Interviewer: What chemical problem does this site on cystatin-B from Oryzias pose for an antibody?

Designer: It mixes hydrophobic and aromatic side chains with charges of both signs, spread over strands, loops and a little helix. A binder has to cover the greasy parts while accommodating the charges beside them. Every complex here is modelled, and every binding outcome is a prediction rather than a measurement.

Interviewer: The target sequence is: LKCKRGLTETRVANEDIQKICNLVKDRAEEMAGKRFDLFGAISYRSQVVAGIMYYIKVRTVIGKENFVHIEVFEDLEGNTELVKIQDGHKYPDPIEPL

The starting antibody Fv is: VH: QVQLQESGPGLVKPSETLSLTCTVSGFSISNHAGHWVRQAPGKGLEWLGVISGDIFRLYNTPFTSRLTISVDTSKNQFSLKLSSVTAADTAVYYCAREEDHAFAHWGQGTLVTVSS VL: EIVLTQSPDFQSVTPKEKVTITCRASQSVSNYLHWYQQKPDQSPKLLIKHASQSVSGIPSRFSGSGSGTDFTLTINSLEAEDAATYYCQQSLNLPFTFGQGTKLEIK

Folding the sequences together gives this model.
């Protein structure tokens, strides 16, 4: 079941979300099979699930437009894990749980 | 009520820097993408760039070397600086807020003339 | 960059008539196409968002249709106050782009 109770509205990213992106950038490149020119957070949604699940739109290319959507879990001890990545997104694509 | 208001000098000399500020009210600029759009006299609309969350900035290709967009969240303002201006930069400059990816809210616009 | 080409550039129309304005995109923009009205010395005003969605406070005589690359703004039963320049704008890709504009005048 993909009902996402407690999922926030889409919010503009801030420095805290960018820090999460920075922590998972190397893993994201590994999972995507390529290097990213940058890994800049654009917007996100979050959900409390025995920790916090973050769903983040991330800009990955300098000079051109390309976005990925990532799913990052932060557990109650503050550890982060990149759960999923979906490449090929456009700017206005809504953030939908993977 | 959502409002945006442009301010800045209306006359700028060639080769100098055009500097404008958009003051917003009825919302926090830290939570929304802010855009700049200009319109030369008698011409169409030209998108200049966007700032979001003070961490995402993107400028239209012709302006990447001359344009800087910044935000001051404490003053609820975002700003535009365009360096090395020429007469071709004479235009009405608008700030706008993106809502659902469309420009539902615009400032009233301010004319900037580049002249010696 | 996605180029938006409007047609016609200019049209002189009689009140009460139906007016159509087209916007053609150089590549698909899905439904991320919006229409604005601009009267002399005024800021643009959003008329239609996402190709065909109504905007609060806009008269129902304004409607939009299309998807992908071909879009139409329709004004059913034109009124004198509709004399203005109309722009389409895409928001699928950055940089955002506008059509060149269509000026409507009343006969």
């Amino acid at each position: 079941l993909k009902c996402k109770r407690g999922l926030t509205e889409t919010r503009v990213a801030n420095e805290d979300i960018q820090k999460i992106c920075n922590l998972v950038k190397d893993r994201a490149e590994e999972m995507a099979g390529k290097r990213f020119d940058l890994f800049g957070a654009i917007s996100y949604r979050s959900q409390v699930v025995a920790g916090i699940m973050y769903y983040i739109k991330v800009r990955t290319v300098i000079g051109k437009e390309n976005f990925v959507h990532i799913e990052v879990f932060e557990d109650l001890e503050g550890n982060t894990e990149l759960v999923k990545i979906q490449d090929g997104h456009k700017y206005p694509d809504p953030i939908e749980p993977l | 009520q959502v409002q945006l208001q442009e301010s800045g000098p209306g006359l700028v000399k060639p080769s100098e820097t055009l500097s404008l500020t958009c003051t917003v009210s009825g919302f926090s600029i830290s939570n929304h993408a802010g855009h700049w759009v200009r319109q030369a006299p008698g011409k169409g609309l030209e998108w200049l760039g966007v700032i979001s969350g003070d961490i995402f900035r993107l400028y239209n290709t012709p302006f990447t070397s001359r344009l800087t967009i910044s935000v001051d969240t404490s003053k609820n303002q975002f700003s535009l600086k365009l360096s090395s201006v020429t007469a071709a930069d004479t235009a009405v400059y608008y700030c706008a807020r993106e809502e659902d990816h469309a420009f539902a809210h615009w400032g009233q616009g301010t004319l900037v003339t580049v002249s010696s | 960059e996605i180029v938006l080409t409007q047609s016609p550039d200019f049209q002189s129309v009689t009140p009460k008539e139906k007016v159509t304005i087209t916007c053609r995109a150089s590549q698909s923009v899905s439904n991320y196409l919006h229409w604005y009205q601009q009267k002399p010395d005024q800021s643009p005003k959003l008329l239609i968002k996402h190709a065909s969605q109504s905007v609060s406070g806009i008269p129902s005589r304004f409607s939009g249709s299309g998807s992908g690359t071909d879009f139409t703004l329709t004004i059913n039963s034109l009124e004198a106050e509709d004399a203005a320049t109309y722009y389409c704008q895409q928001s699928l890709n950055l940089p955002f782009t506008f059509g060149q504009g269509t000026k409507l005048e009343i006969k």

Numbering runs sequentially along each chain. Tell me whether heavy-chain S52A gains or loses affinity for the target.

Designer: It is predicted to lose a great deal of affinity. This CDR-H2 serine only grazes the target's V12 and I42, yet with alanine the antibody has no reliable modelled placement. Such light contacts don't explain so large a loss. The starting design remains our template, the best so far and the basis for the next mutation.

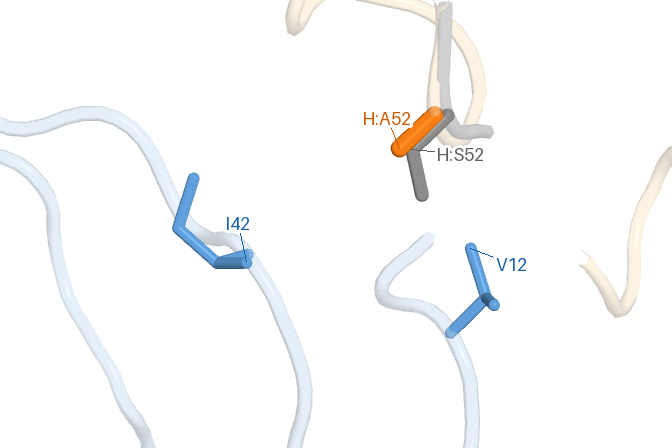
Heavy-chain S52A is overlaid on the template's pose near target V12 and I42, with the old side chain gray, the new one orange and target residues blue. In every panel, a dashed line is a polar contact in that particular model; only those that persist from model to model count as bonds in the text.

Interviewer: Could light-chain N93H cost the binder some of its grip?

Designer: Yes, the predicted grip loosens sharply. The asparagine in CDR-L3 rests against the target's E65, while the histidine design finds no convincing fit. The ring may be awkward in that space.

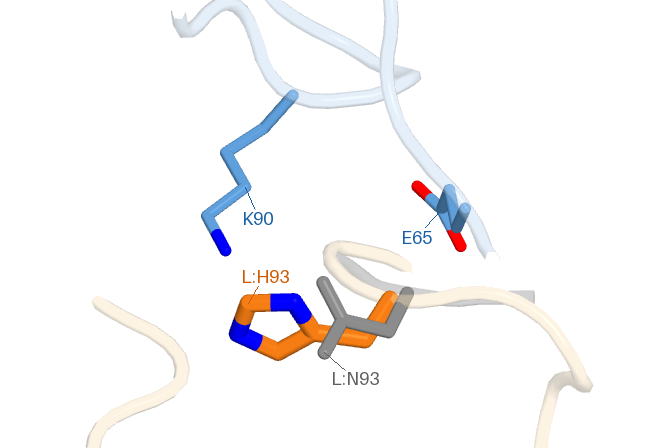
Light-chain N93H is overlaid on the template's pose near target E65 and K90.

Interviewer: Does light-chain L92H reduce binding?

Designer: Yes, it greatly reduces predicted binding. This CDR-L3 leucine lies against the target's K90 and P92, and with histidine the docking becomes uncertain. A proline ring and a lysine's carbon chain plausibly suit leucine better than a polar ring.

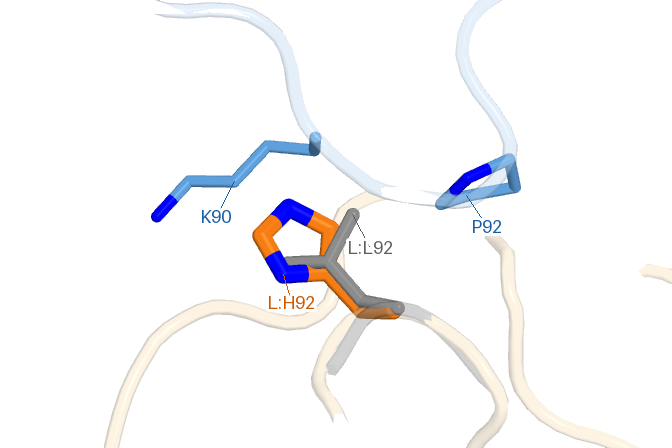
Light-chain L92H is overlaid on the template's pose near target K90 and P92.

Interviewer: Does light-chain N93W gain or lose affinity?

Designer: It loses heavily in the prediction. No trustworthy arrangement replaces the asparagine's contact with target E65. Together with the histidine result, that suggests this position has little tolerance for rings.

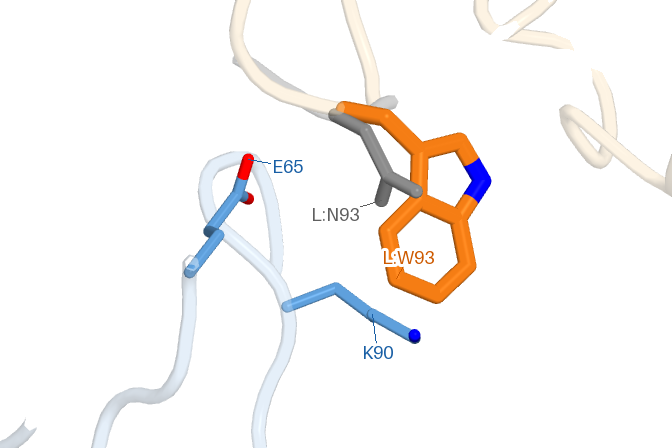
Light-chain N93W is overlaid on the template's pose near target E65 and K90.

Interviewer: Could heavy-chain N31S weaken the grip?

Designer: No, the predicted grip stays about as before. Both asparagine and serine merely brush the target's V12 from CDR-H1, so little seems to depend on which small polar residue sits there. The template is unchanged.

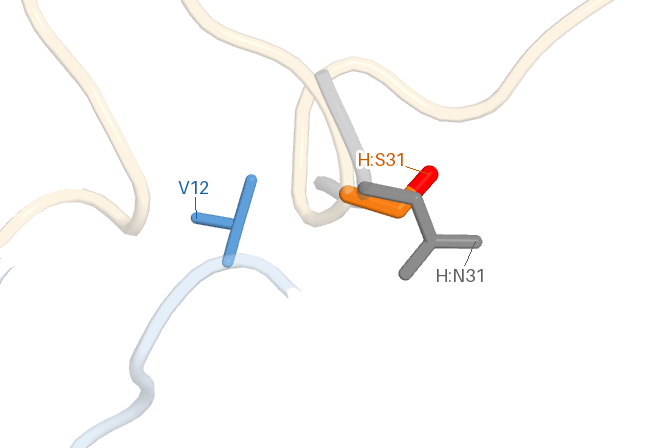
Heavy-chain N31S is shown beside target V12.

Interviewer: Does heavy-chain F56S/R57S with light-chain F96M reduce binding?

Designer: Yes, computed binding falls steeply. In the template, heavy-chain F56 presses on target I42 and R59, heavy-chain R57 makes a backbone hydrogen bond to that same arginine, and light-chain F96 meets target Y91. The new design has no dependable placement. Removing two aromatic rings probably costs packing, but no single mutation can be blamed.

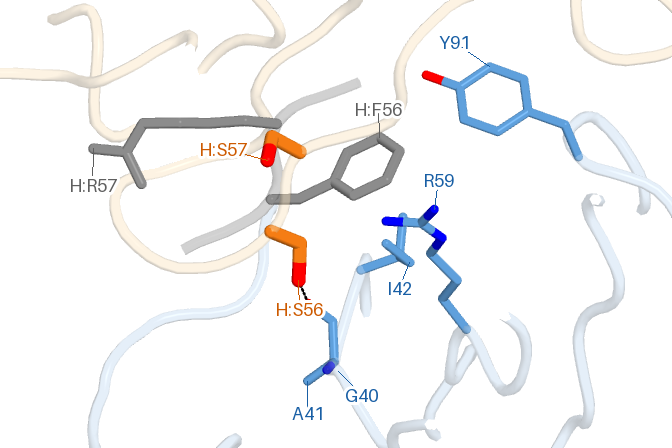
Heavy-chain F56S/R57S is shown with target A41, I42, R59 and Y91.

Interviewer: Tell me whether heavy-chain L58D/E98F with light-chain L94I gains or loses affinity.

Designer: It is expected to lose much of its affinity. Heavy-chain L58 originally leans on target R59, and heavy-chain E98 in CDR-H3 hydrogen-bonds to target Y91. Light-chain L94 touches that tyrosine too and makes a backbone hydrogen bond to target E65. Phenylalanine cannot replace glutamate's side-chain hydrogen bond, but the new complex is unresolved and the three effects can't be separated.

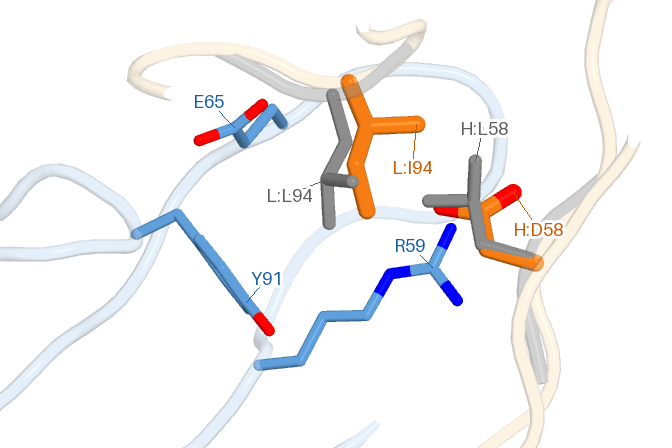
Light-chain L94I and heavy-chain L58D are overlaid on the template's pose near target R59, E65 and Y91.

Interviewer: Could heavy-chain I55N cost some grip?

Designer: Yes, the modelled grip loosens badly. The CDR-H2 isoleucine covers the target's A13, N14 and A41, whereas asparagine leaves no clear binding geometry. Those alanines offer methyl groups, which likely prefer a hydrocarbon partner to an amide.

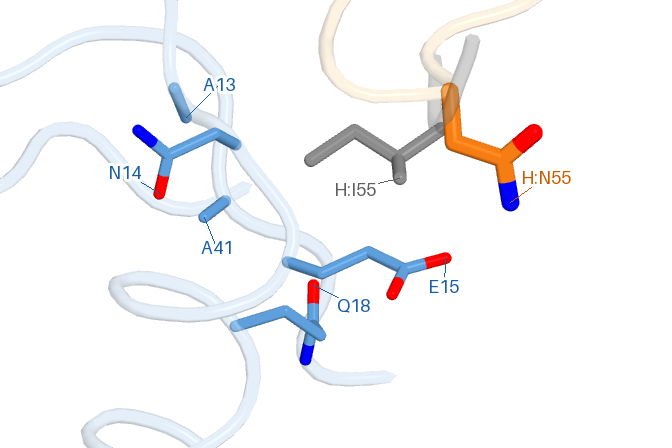
Heavy-chain I55N is overlaid on the template's pose near target A13, N14, E15 and A41.

Interviewer: Does heavy-chain F56D/H101V with light-chain N93K reduce binding?

Designer: Yes, by a wide margin in the prediction. The original residues contact the target at I42 and R59, at P92, and at E65, respectively. Aspartate near arginine and lysine near glutamate look complementary, yet no credible complex emerges. Lost ring packing may outweigh any attraction, though the mutations aren't isolated.

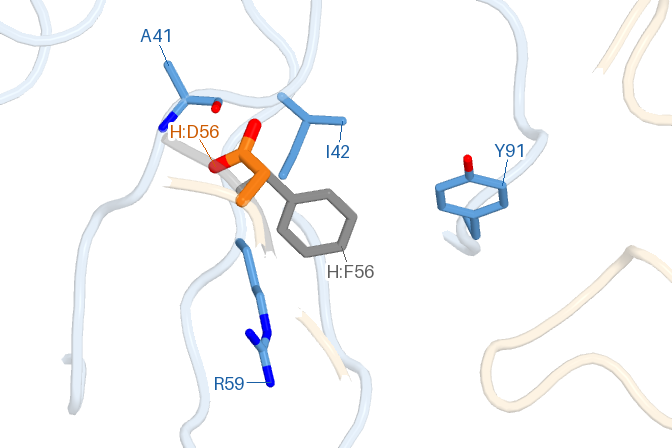
Heavy-chain F56D is overlaid on the template's pose near target A41, I42, R59 and Y91.

Interviewer: Does heavy-chain L58Q gain or lose affinity?

Designer: It loses predicted affinity. The CDR-H2 leucine sits against the target's R59, and with glutamine the fit is uncertain. My inference is that this arginine serves as a packing surface that leucine matches well.

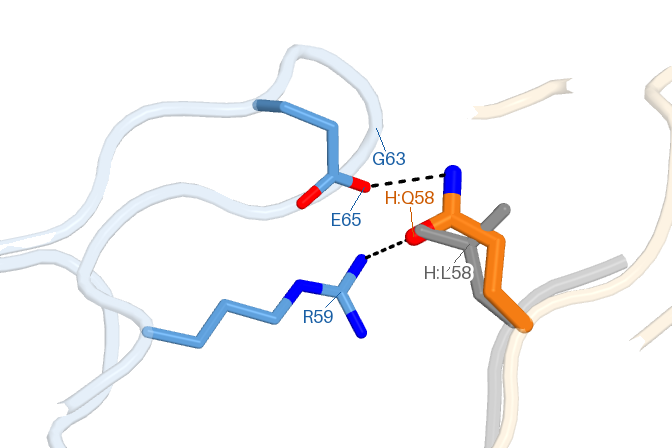
Heavy-chain L58Q is shown with target R59, G63 and E65.

Interviewer: Could light-chain N31K/N93D/L94M loosen the grip?

Designer: No, the predicted grip tightens, and this design becomes the template. Light-chain D93 forms a salt bridge with target K90, where asparagine rested on target E65. Light-chain M94 keeps leucine's contact with target Y91 and lies against E65 in place of the backbone hydrogen bond. Light-chain position 31, in CDR-L1, makes no lasting contact either way. Charge pairing and methionine's flexibility could both help, but the credit belongs to the set.

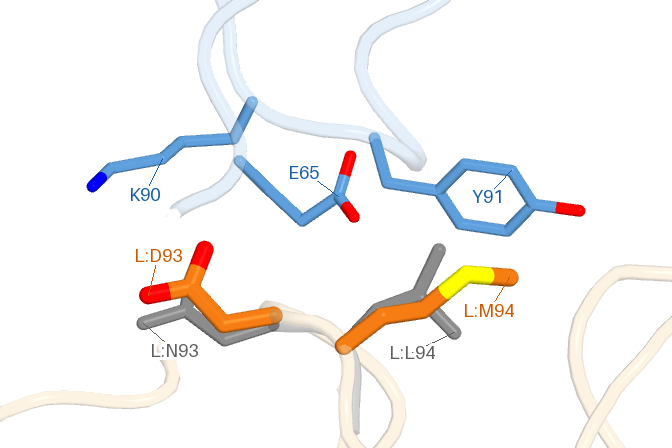
Light-chain N93D/L94M is shown with target E65, K90 and Y91.

Interviewer: Does light-chain P95A reduce binding?

Designer: No, it increases predicted binding and joins the template. The CDR-L3 proline has no stable target contact, whereas alanine makes a backbone hydrogen bond to target E65. Replacing proline frees a backbone NH and may let the loop settle differently. Heavy-chain I55, F56 and H101 gain contacts with target E15, L38 and Y91, respectively.

The neighbours shift too. Light-chain M94 trades its packing on target E65 for a backbone hydrogen bond and now touches target I42, F67 and Y91. Light-chain D93 sits against the like-charged E65, without its salt bridge.

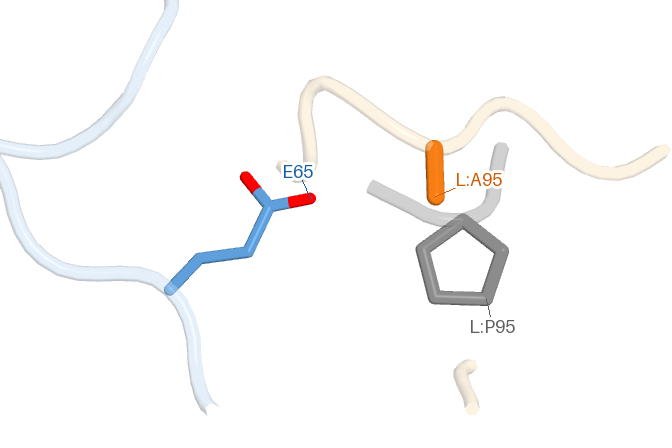
Light-chain P95A is shown beside target E65.

Interviewer: Tell me whether heavy-chain L58M/H101S with light-chain F96L gains or loses affinity.

Designer: It suffers a large predicted loss. Heavy-chain M58 only skims target R59, heavy-chain S101 gives up histidine's hold on target Y91 and P92, and light-chain L96 no longer engages Y91. Contacts with target L38 and I42 are also lost elsewhere. Shrinking two rings around the tyrosine is a plausible cause, although the methionine may contribute.

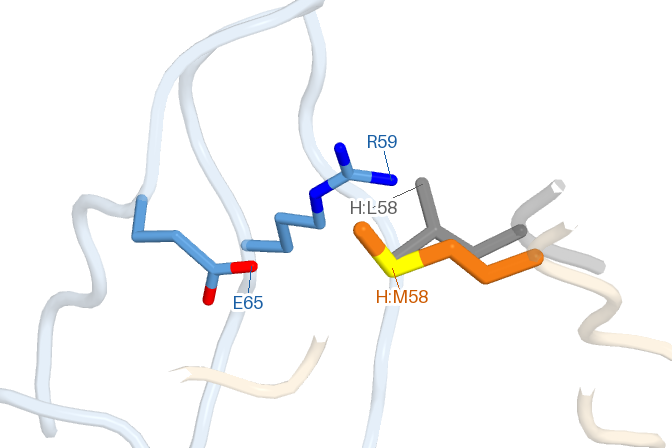
Heavy-chain L58M is shown with target R59 and E65.

Interviewer: Could light-chain M94L cost some grip?

Designer: Yes, the computed grip loosens. Leucine keeps the backbone hydrogen bond to target E65 and the contact with Y91, but misses the target's I42 and F67. Light-chain A95 loses its hydrogen bond, and heavy-chain F56 and H101 lose target L38 and Y91, respectively. This reversal isolates methionine's value in this template, probably a matter of its longer, unbranched reach.

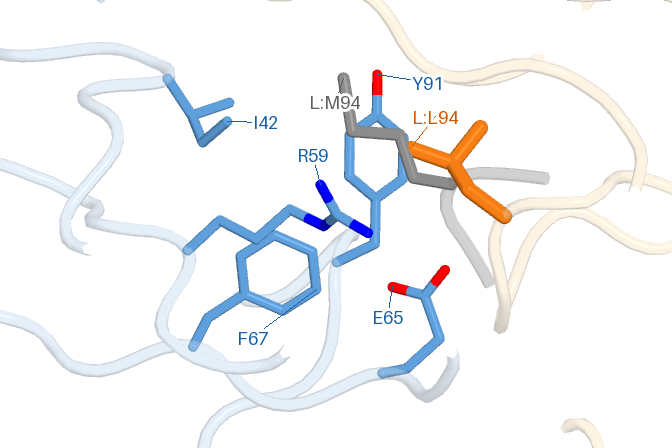
Light-chain M94L is shown with target I42, E65, F67 and Y91.

Interviewer: Does heavy-chain S30G/L58I with light-chain D93E reduce binding?

Designer: Yes, predicted binding drops a long way. Light-chain E93 swaps the like-charge contact with target E65 for a salt bridge to K90. Heavy-chain I58 still meets target R59, and heavy-chain position 30 still grazes target V12. However, heavy-chain I55 loses target N14 and E15, while heavy-chain F56 exchanges target L38 for Y91. The bridge apparently can't offset the disturbed CDR-H2 packing, whichever mutation causes it.

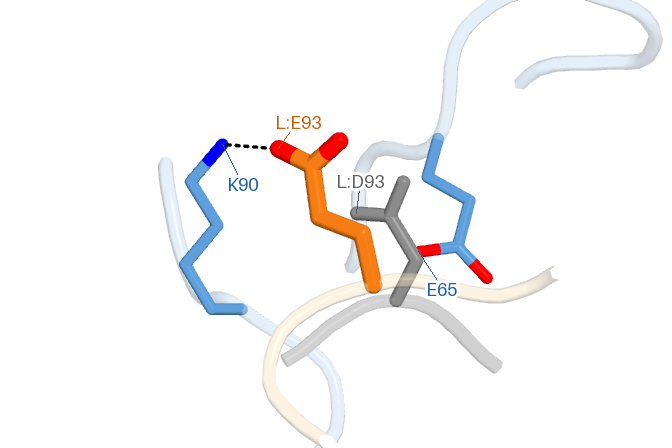
Light-chain D93E is shown with target E65 and K90.

Interviewer: Does heavy-chain L58E gain or lose affinity?

Designer: It loses a great deal of predicted affinity. Glutamate replaces leucine's packing on target R59 with a salt bridge, but heavy-chain F56 loses target L38, and light-chain M94 loses both target I42 and its backbone bond to E65. The charge pair seems to come at the expense of the surrounding fit.

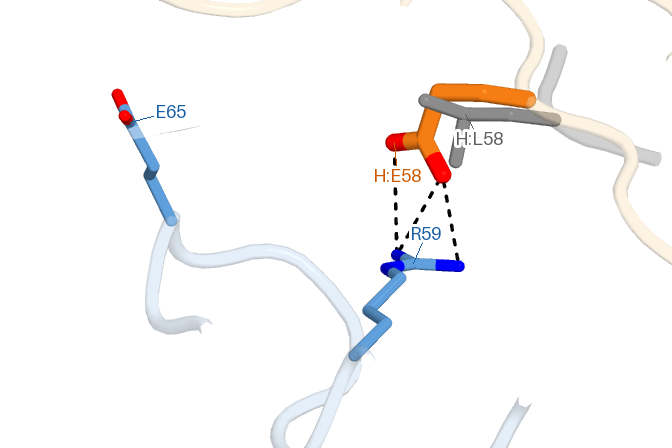
Heavy-chain L58E is shown with target R59 and E65.

Interviewer: Which design is best overall?

Designer: The one carrying light-chain N31K/N93D/L94M/P95A, with the heavy chain unchanged. It is predicted to bind far better than the start, with moderate confidence in its modelled interface.

Its sequence is: VH: QVQLQESGPGLVKPSETLSLTCTVSGFSISNHAGHWVRQAPGKGLEWLGVISGDIFRLYNTPFTSRLTISVDTSKNQFSLKLSSVTAADTAVYYCAREEDHAFAHWGQGTLVTVSS VL: EIVLTQSPDFQSVTPKEKVTITCRASQSVSKYLHWYQQKPDQSPKLLIKHASQSVSGIPSRFSGSGSGTDFTLTINSLEAEDAATYYCQQSLDMAFTFGQGTKLEIK

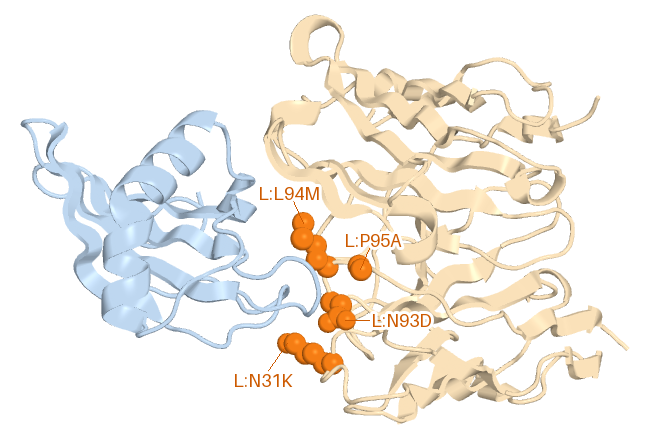
The whole final complex shows the target in pale blue, the binder in pale orange and side chains that differ from the start as orange spheres.

Interviewer: What does this target want from a binder?

Designer: The predictions favor hydrophobic packing from CDR-H2: heavy-chain I55 on target A13 to E15, heavy-chain F56 across target L38, I42 and R59, and heavy-chain L58 on that arginine. Around the target's K90, Y91 and P92, they favor keeping light-chain L92. The hydrogen-bonding heavy-chain E98 and the rings of heavy-chain H101 and light-chain F96 also look worth keeping, though that evidence comes from combined mutations. In CDR-L3, they favor a flexible methionine at light-chain 94 and an alanine at light-chain 95, whose backbone can bond to target E65.

They disfavor rings at light-chain 93, polar replacements for the hydrophobic contacts, and alanine at heavy-chain 52. A new salt bridge is no guarantee of better predicted binding here, particularly when the packing around it is lost.